Variants of a minibinder against a Nannocystis OB-fold protein

The target was an OB-fold nucleic acid binding domain-containing protein from Nannocystis.

Target sequence: MSLARRSLRPVLAALFLATACREPEATDLSIAAARAQEDGTEVTVKGRVSVAPDTFTSATSEHGFAIADDGAGIYIKMDEAASLSLGEEVEVTGVLGQMANMRVVTAEPSGVMSLGKTMAVTAAPIATGDVDEDVEGRLVRVTAPVTKTFVDDAPYGYKLWVDDGSGETQIFVHVSADFDVPVLMALAAGQTLEVTGLAFQYEDIYEIAPRSPEDLVIR

Starting binder sequence: LNLEALRGMKFSKEEKRELIREHREIEMEYIEEAKGMSEEDGEALMAQFEDFREEFKEVVMAQ

Folding the sequences together gives this model.
């Protein structure tokens, strides 16, 4: 009586090689993968507009916008304003670099392509102490009391600070975001704010930049 | 940038943006010049810029 022994080994090696041959195209990077590239690298990223063009132009002196995907966000620096709406899906080709230590893609108008869909970007709720490089370029929301009140930084913007107990964060309100300045001046220490905005870096400062008055809610 | 010539004028959003950009360029010139000075002289120069900034806010920002 002959005993049959099974051998299953040879078939799997061929299938493994066939499935391992594909690499993503360099132009199809996630925002997080693009952010990891070296300065000067040309990248192509896809995301939805989280900040409309010219929202921050009073302090940045450029015409950019921000985008987000499921995992990250990034600012798109431009010398000319694109015609884009909040939530519009875009594909952006440009060059990675820095703007006052914030990681950005610098793009020309020809590098920005609308993909014909619109869906709002949802802000990620975070602690004030978590506003750092890890969330830079994302649309975020904090809920915290005011710790330091209004500082006039016109003509660029206005400053205030909030802390939920995890660490203090600056709120930078750009002049170009069209807030009612008396409302900002009336905010008092201990008042609870719900602030939505872009997690922004300026030199050594991590901050939240709200996009419009609706992004700042007094609780 | 001649603030007295601008006094009393109203500006569009686009005109304000351009004036703010010019203000920032002037600030950068002051900062660069102050780098070549003693701490005391640099502080005096920047105080002159702050007087200009206050006038700019009065003329351009207060509508």
């Amino acid at each position: 009586m002959s005993l049959a022994r099974r051998s299953l080994r040879p078939v799997l090696a061929a299938l493994f090689l066939a499935t391992a041959c594909r690499e993503p195209e360099a132009t199809d990077l996630s925002i997080a993968a693009a952010r990891a590239q070296e300065d000067g690298t040309e990248v192509t990223v896809k995301g939805r507009v989280s900040v409309a063009p010219d929202t921050f132009t009073s302090a940045t002196s450029e015409h950019g916008f921000a985008i987000a995907d499921d995992g990250a966000g990034i600012y798109i620096k431009m010398d000319e304003a694109a015609s884009l709406s909040l939530g519009e899906e875009v594909e952006v080709t440009g060059v990675l670099g820095q703007m006052a230590n914030m990681r950005v893609v610098t793009a020309e108008p020809s590098g920005v392509m609308s993909l014909g869909k619109t869906m709002a970007v949802t802000a990620a709720p975070i602690a004030t102490g978590d506003v750092d490089e890890d969330v830079e370029g994302r649309l975020v929301r904090v809920t915290a009391p005011v710790t330091k009140t209004f500082v006039d930084d016109a003509p660029y913007g206005y400053k205030l600070w909030v802390d939920d107990g995890s660490g203090e964060t600056q709120i930078f309100v750009h002049v170009s975001a069209d807030f009612d300045v008396p409302v900002l001046m009336a905010l008092a220490a201990g008042q609870t704010l719900e602030v939505t905005g872009l997690a922004f870096q300026y030199e050594d400062i991590y901050e939240i930049a709200p996009r419009s008055p609706e992004d700042l809610v007094i609780r | 940038l001649n603030l007295e010539a601008l006094r009393g004028m109203k500006f569009s959003k686009e005109e304000k943006r351009e004036l703010i950009r010019e203000h920032r360029e002037i600030e950068m010139e002051y900062i660069e010049e102050a780098k070549g000075m003693s701490e005391e002289d640099g502080e005096a120069l920047m105080a002159q810029f702050e007087d200009f900034r206050e006038e700019f806010k009065e003329v351009v920002m207060a509508q």

All the structures and outcomes that follow came from a structural model, so they are plausible predictions that have not been checked by measurement.

The first variant put histidine in place of the binder's Lys13, which formed a salt bridge with the target's Asp178. Here is how it went: it was predicted to bind worse than its parent, the starting design. His13 only grazed Asp178. Histidine is shorter than lysine and mostly uncharged, so it probably made a poor partner for the acid. Lys13 stayed.

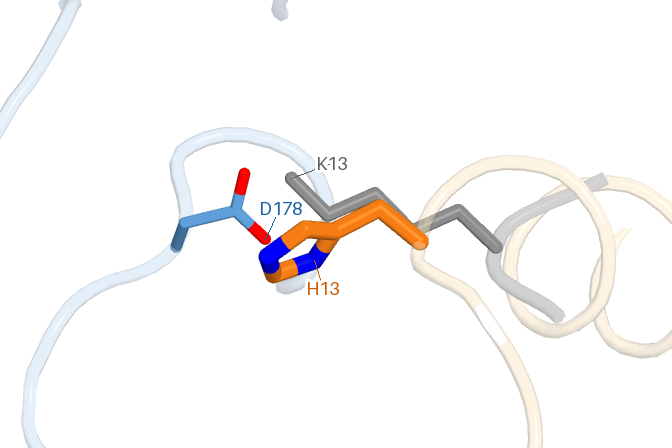
Histidine in place of Lys13 near target Asp178, with the old side chain gray, the new one orange and the target's residues blue. Each close-up shows one of several predicted models, with close polar atoms joined by dashes; the description keeps to bonds found in a majority of the models.

Next came histidine in place of Lys57, a binder residue that paired with the target's Asp152 and lay against its Ala154. The prediction was a large step back from the parent. The model could not settle on a placement, so the new contacts were unknown, but losing lysine's charge and reach was a likely cause. The change was dropped.

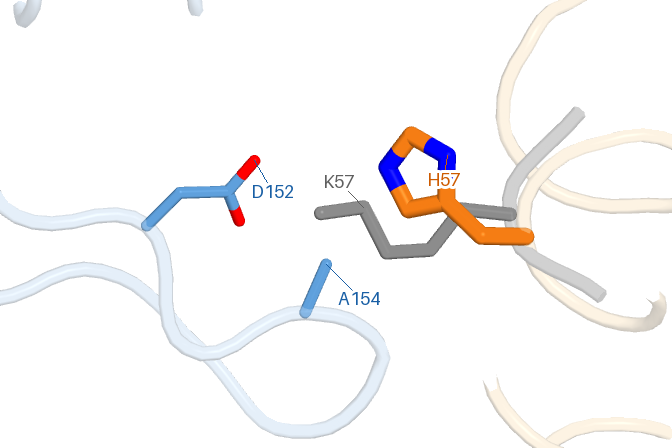
Histidine in place of Lys57, with target Asp152 and Ala154.

Then we had tyrosine in place of the binder's Phe56, whose ring rested on the target's Pro155. This binder underperformed the parent in predicted binding. No reliable arrangement emerged for the tyrosine. Its added hydroxyl may have been unwelcome at a nonpolar contact, and phenylalanine was kept.

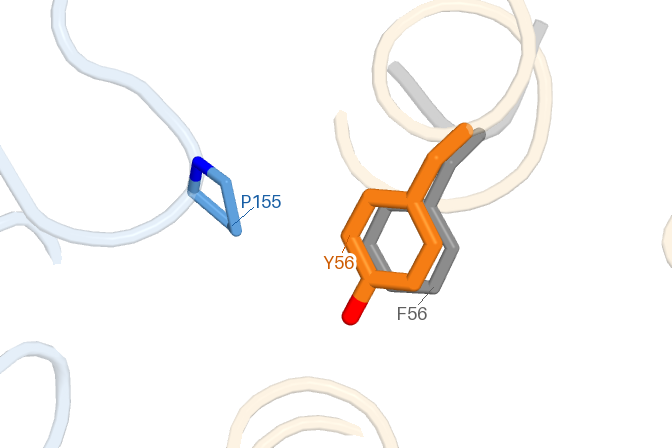
Tyrosine in place of Phe56, with target Pro155.

The next variant changed the binder twice, with valine in place of His23 and threonine in place of Ile26. His23 touched the target's Pro155 and hydrogen-bonded to its Tyr156, while Ile26 had no lasting contact. The result was modelled as a tighter binder than the parent, and it became the new parent.

Val23 sat against both Pro155 and Tyr156. Elsewhere, the binder's Arg17 traded the target's Thr57 for Ser176, Arg21 reached target His63, Arg24 settled against target Ser61, and Ile20 lost touch with target Tyr156. A compact nonpolar side chain may have suited the proline and tyrosine rings better than histidine did, though this variant alone could not separate the two changes.

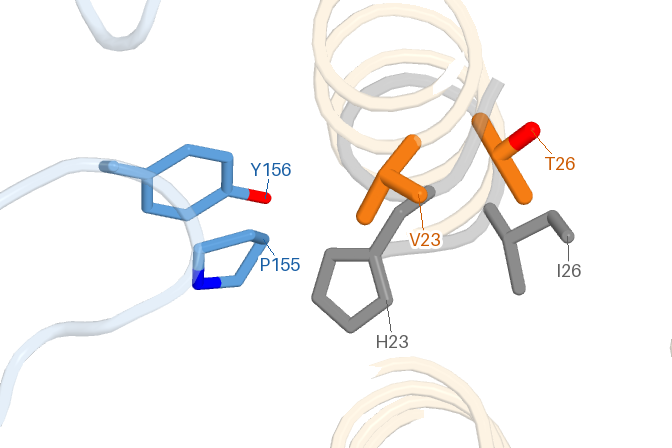
Valine in place of His23 and threonine in place of Ile26, with target Pro155 and Tyr156.

On that parent, tryptophan went in place of Ile20, which nestled against the target's Ser58 and Pro155. This made the binder's computed affinity far weaker. There was no dependable bound arrangement to inspect, but the big double ring probably overfilled a space that suited isoleucine. Ile20 remained.

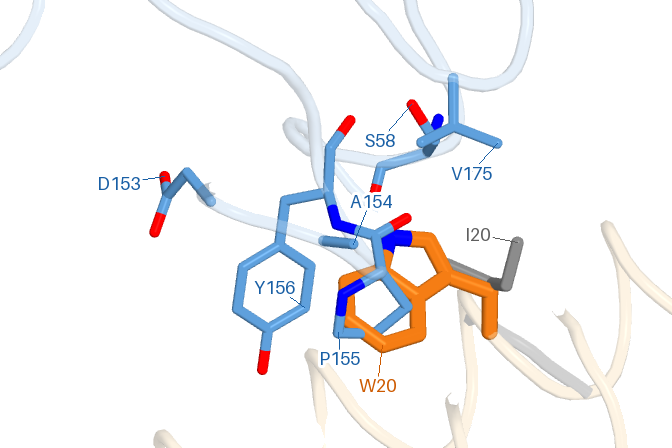
Tryptophan in place of Ile20, overlaid on the parent's pose, with target Ser58, Asp153, Ala154, Pro155, Tyr156 and Val175.

Histidine was then tried in place of the binder's Arg53. On the target, this arginine hydrogen-bonded to the backbone of Asp153 and Ala154, formed a salt bridge with Asp153, and leaned on Pro155 and Tyr156. The expected effect on the binder's hold: much looser. The model gave no trustworthy placement. Histidine presumably could not match arginine's length, charge and hydrogen bonding along this loop, and the parent stood.

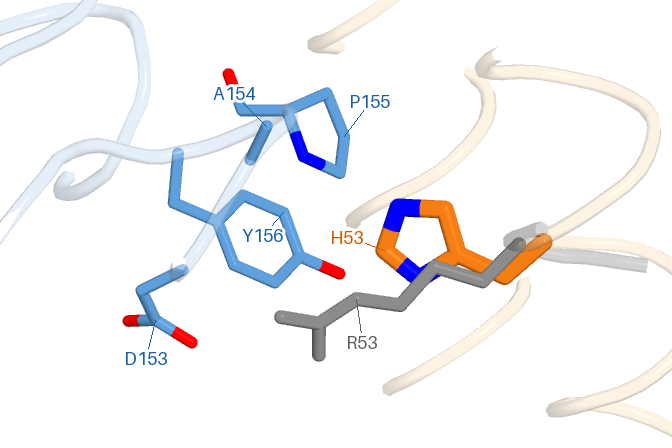
Histidine in place of Arg53, overlaid on the parent's pose, with target Asp153, Ala154, Pro155 and Tyr156.

Back at the binder's contact with target Pro155, methionine went in place of Phe56. The story here was that predicted binding got far worse. Met56 made no persistent contact with the target, which suggested that a flexible chain was a poor substitute for a flat ring against the proline. It was not kept.

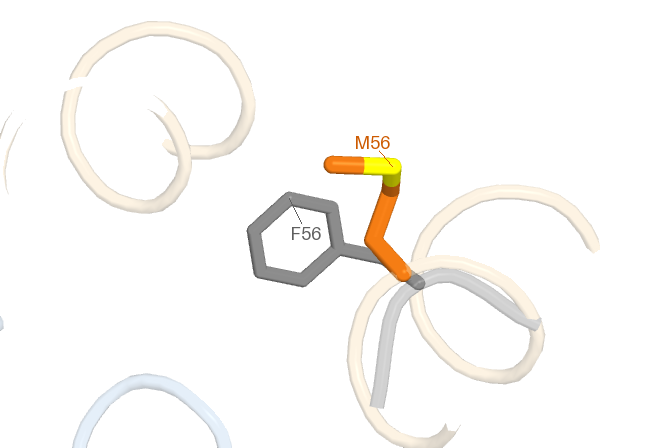
Methionine in place of Phe56, with the parent overlaid on the variant's pose and no target residue near enough to draw.

Another variant had threonine in place of the binder's Arg17. The arginine touched the target's Ser176, hydrogen-bonded to that residue's backbone and formed a salt bridge with target Asp178. The prediction showed essentially no change from the parent. Thr17 touched the target's Thr57 instead, and the binder's Arg21 lost target His63. Arginine's polar contacts apparently brought little net benefit here, but with no gain from the change, the parent was retained.

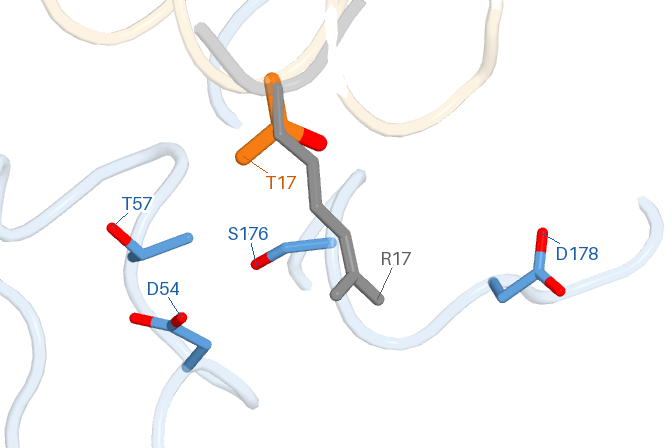
Threonine in place of Arg17, with target Asp54, Thr57, Ser176 and Asp178.

Then came isoleucine in place of Val23 together with leucine in place of Phe56. Both original binder residues touched the target's Pro155, and Val23 also met its Tyr156. The binder carrying this pair fell far short of the parent in modelled binding. Neither new side chain could be placed with confidence. Extra bulk at one position, the missing ring at the other, or both may have spoiled the fit around the proline. Neither change went forward.

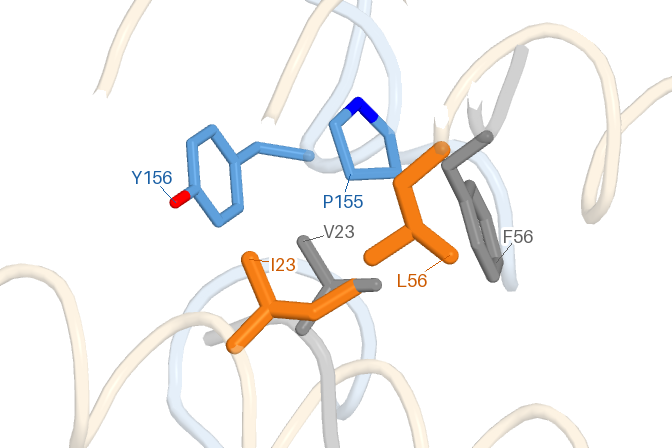
Isoleucine in place of Val23 and leucine in place of Phe56, with target Pro155 and Tyr156.

The next change was methionine in place of the binder's Glu22, which had no stable contact with the target. The resulting binder was predicted to be tighter than the parent. Met22 made no stable contact either, although the binder's Arg17 regained target Thr57 and Arg21 gained a backbone hydrogen bond with target Ser61. The contacts did not directly explain the gain, which may have come through the binder's own helix. This variant became the parent.

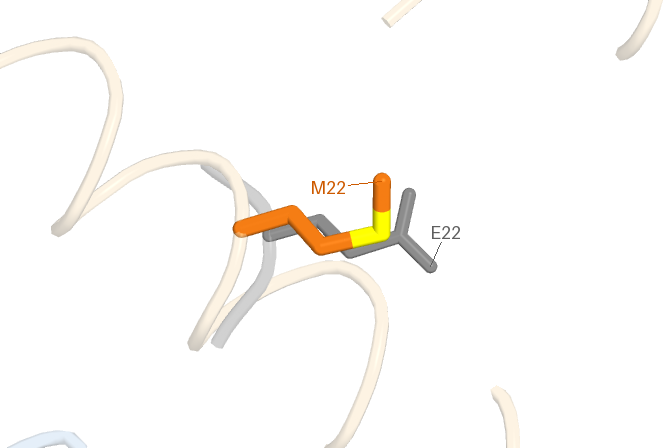
Methionine in place of Glu22, with no target residue near enough to draw.

Glutamate in place of Arg24 then came with phenylalanine in place of Lys57. The binder's Arg24 hydrogen-bonded to the target's Ala59 backbone and Tyr202, and lay against its Ser61, Tyr156 and Tyr202. Lys57 still met target Asp152 and Ala154. Together, the changes left the binder far less able to bind in the model, and neither residue had a reliable position. Removing two positive charges and adding a negative one probably suited this acidic surface poorly, though the blame could not be divided. Both were discarded.

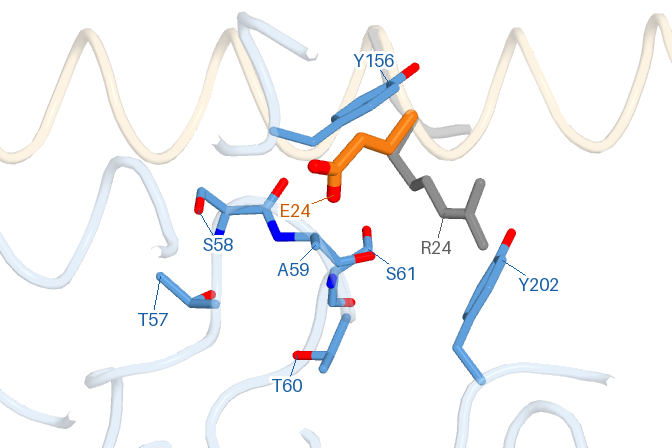
Glutamate in place of Arg24, overlaid on the parent's pose, with target Thr57, Ser58, Ala59, Thr60, Ser61, Tyr156 and Tyr202.

Next was leucine in place of the binder's Arg17, which in this parent touched the target's Thr57 and Ser176, bonded to the Ser176 backbone and paired with Asp178. The computed effect on the binder's grip: tighter. Leu17 kept both Thr57 and Ser176, while giving up the hydrogen bond and salt bridge. Threonine had reached only Thr57, so leucine's larger nonpolar surface may have filled this spot better, without the cost of pulling a charge away from water. Leu17 was carried forward.

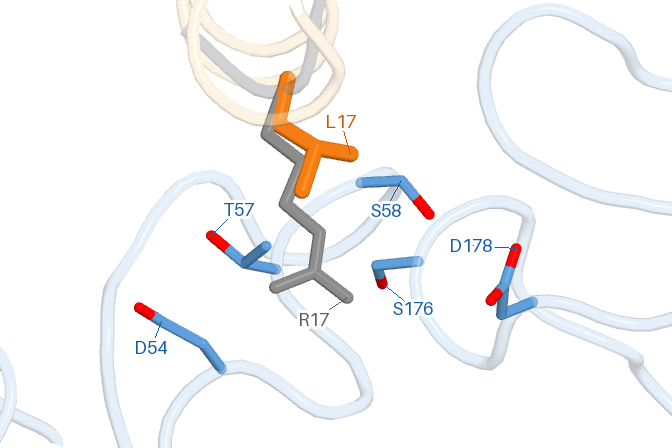
Leucine in place of Arg17, with target Asp54, Thr57, Ser58, Ser176 and Asp178.

The new parent then received tryptophan in place of Phe56, the ring lying on the target's Pro155. Here is what happened: the variant was predicted to bind worse. Trp56 still met Pro155, and the binder's Lys57 and Met61 gained contacts with target Pro155 and Ala154, respectively. Those contacts did not account for the loss. Taken with the earlier substitutions, the result suggested a site matched to phenylalanine's particular size and shape, and Phe56 stayed.

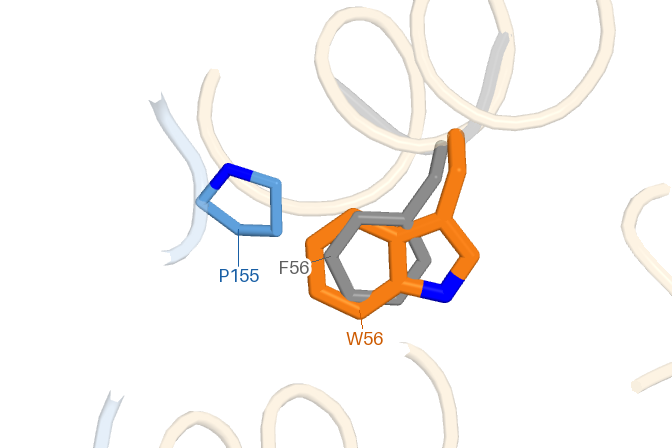
Tryptophan in place of Phe56, with target Pro155.

Isoleucine in place of Thr26 restored the binder's starting residue at a position with no consistent target contact. In predicted binding, this was about level with the parent. Ile26 also stayed off the target, while the binder's Glu25 gained a hydrogen bond to target Ser61. This pointed to Val23 as the likely source of the earlier paired improvement, although the binder had since changed elsewhere. Thr26 was retained.

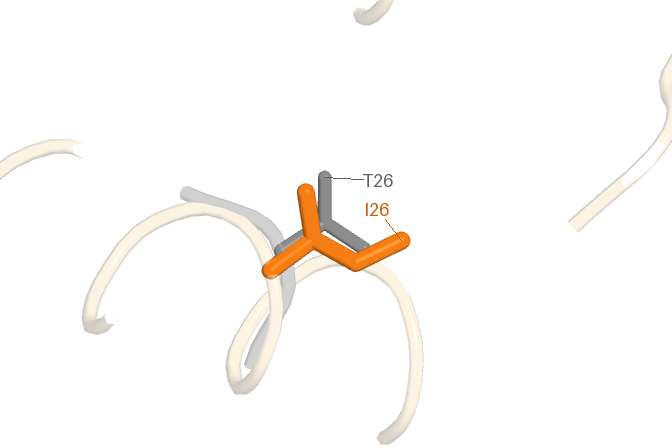
Isoleucine in place of Thr26, with no target residue near enough to draw.

Asparagine then went in place of the binder's Arg53, which engaged the target's loop from Asp153 to Tyr156. This binder trailed the parent in computed affinity. Asn53 kept only the hydrogen bond to the target's Ala154 backbone. The binder's Ile20 regained target Tyr156, but Lys57 lost its salt bridge to target Asp152. As with histidine, a shorter side chain without arginine's charge seemed unable to hold the whole loop. Arg53 was kept.

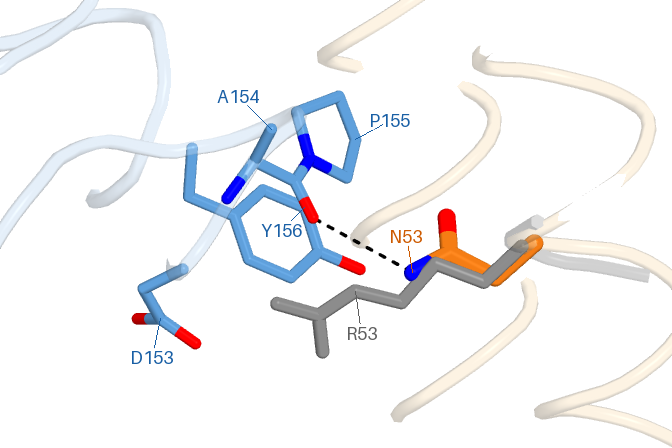
Asparagine in place of Arg53, with target Asp153, Ala154, Pro155 and Tyr156.

Aspartate was tried in place of the binder's Glu27, which lay against the target's Tyr156 and hydrogen-bonded to it. The resulting binder was expected to be about as tight as the parent. Asp27 preserved both interactions, while the binder's Arg24 settled against target Ala59 and Glu25 bonded to target Ser61. Either acid could apparently serve the tyrosine, and the parent stayed as it was.

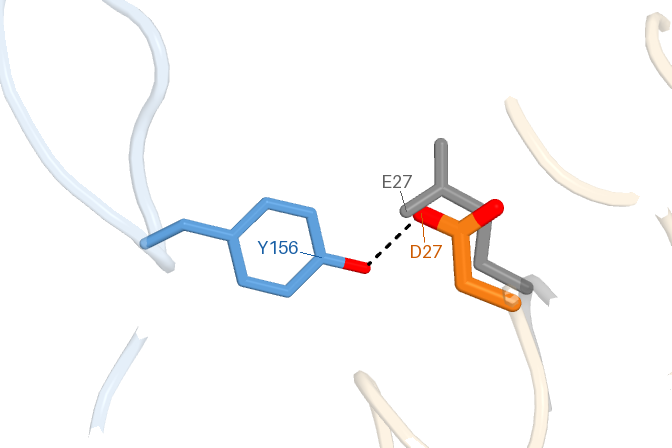
Aspartate in place of Glu27, with target Tyr156.

The best design overall therefore carried leucine in place of Arg17, methionine in place of Glu22, valine in place of His23 and threonine in place of Ile26. It was predicted to bind far better than the start, and its interface was modelled with confidence.

Final binder sequence: LNLEALRGMKFSKEEKLELIRMVRETEMEYIEEAKGMSEEDGEALMAQFEDFREEFKEVVMAQ

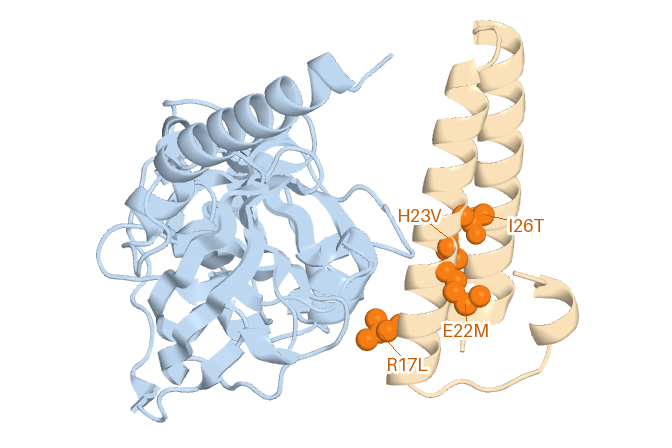
The whole final complex, with the target pale blue, the binder pale orange and the side chains that differ from the start as orange spheres.

So what did this target want? Above all, the predictions favored a close fit around its loop from Asp152 to Tyr156. The binder's Ile20, Val23, Phe56 and Met61 gathered around target Pro155, with compact nonpolar side chains preferred at 20 and 23 and phenylalanine at 56. Long, positive side chains were favored at binder positions 53 and 57, where arginine met the target's Asp153 and loop backbone, and lysine met its Asp152.

Around that core, the predictions favored lysine at binder position 13 for target Asp178, leucine at 17 against target Thr57 and Ser176, and either acid at 27 for target Tyr156. The binder's Met22 seemed to help indirectly, and position 26 accepted both residues tried. Its Arg21 and Arg24 engaged the region around target Ser61, though neither was changed alone. The things to avoid, by these predictions, were shortening and neutralizing the positive side chains at binder positions 13, 53 and 57, crowding position 20, and replacing Phe56, even with another aromatic ring.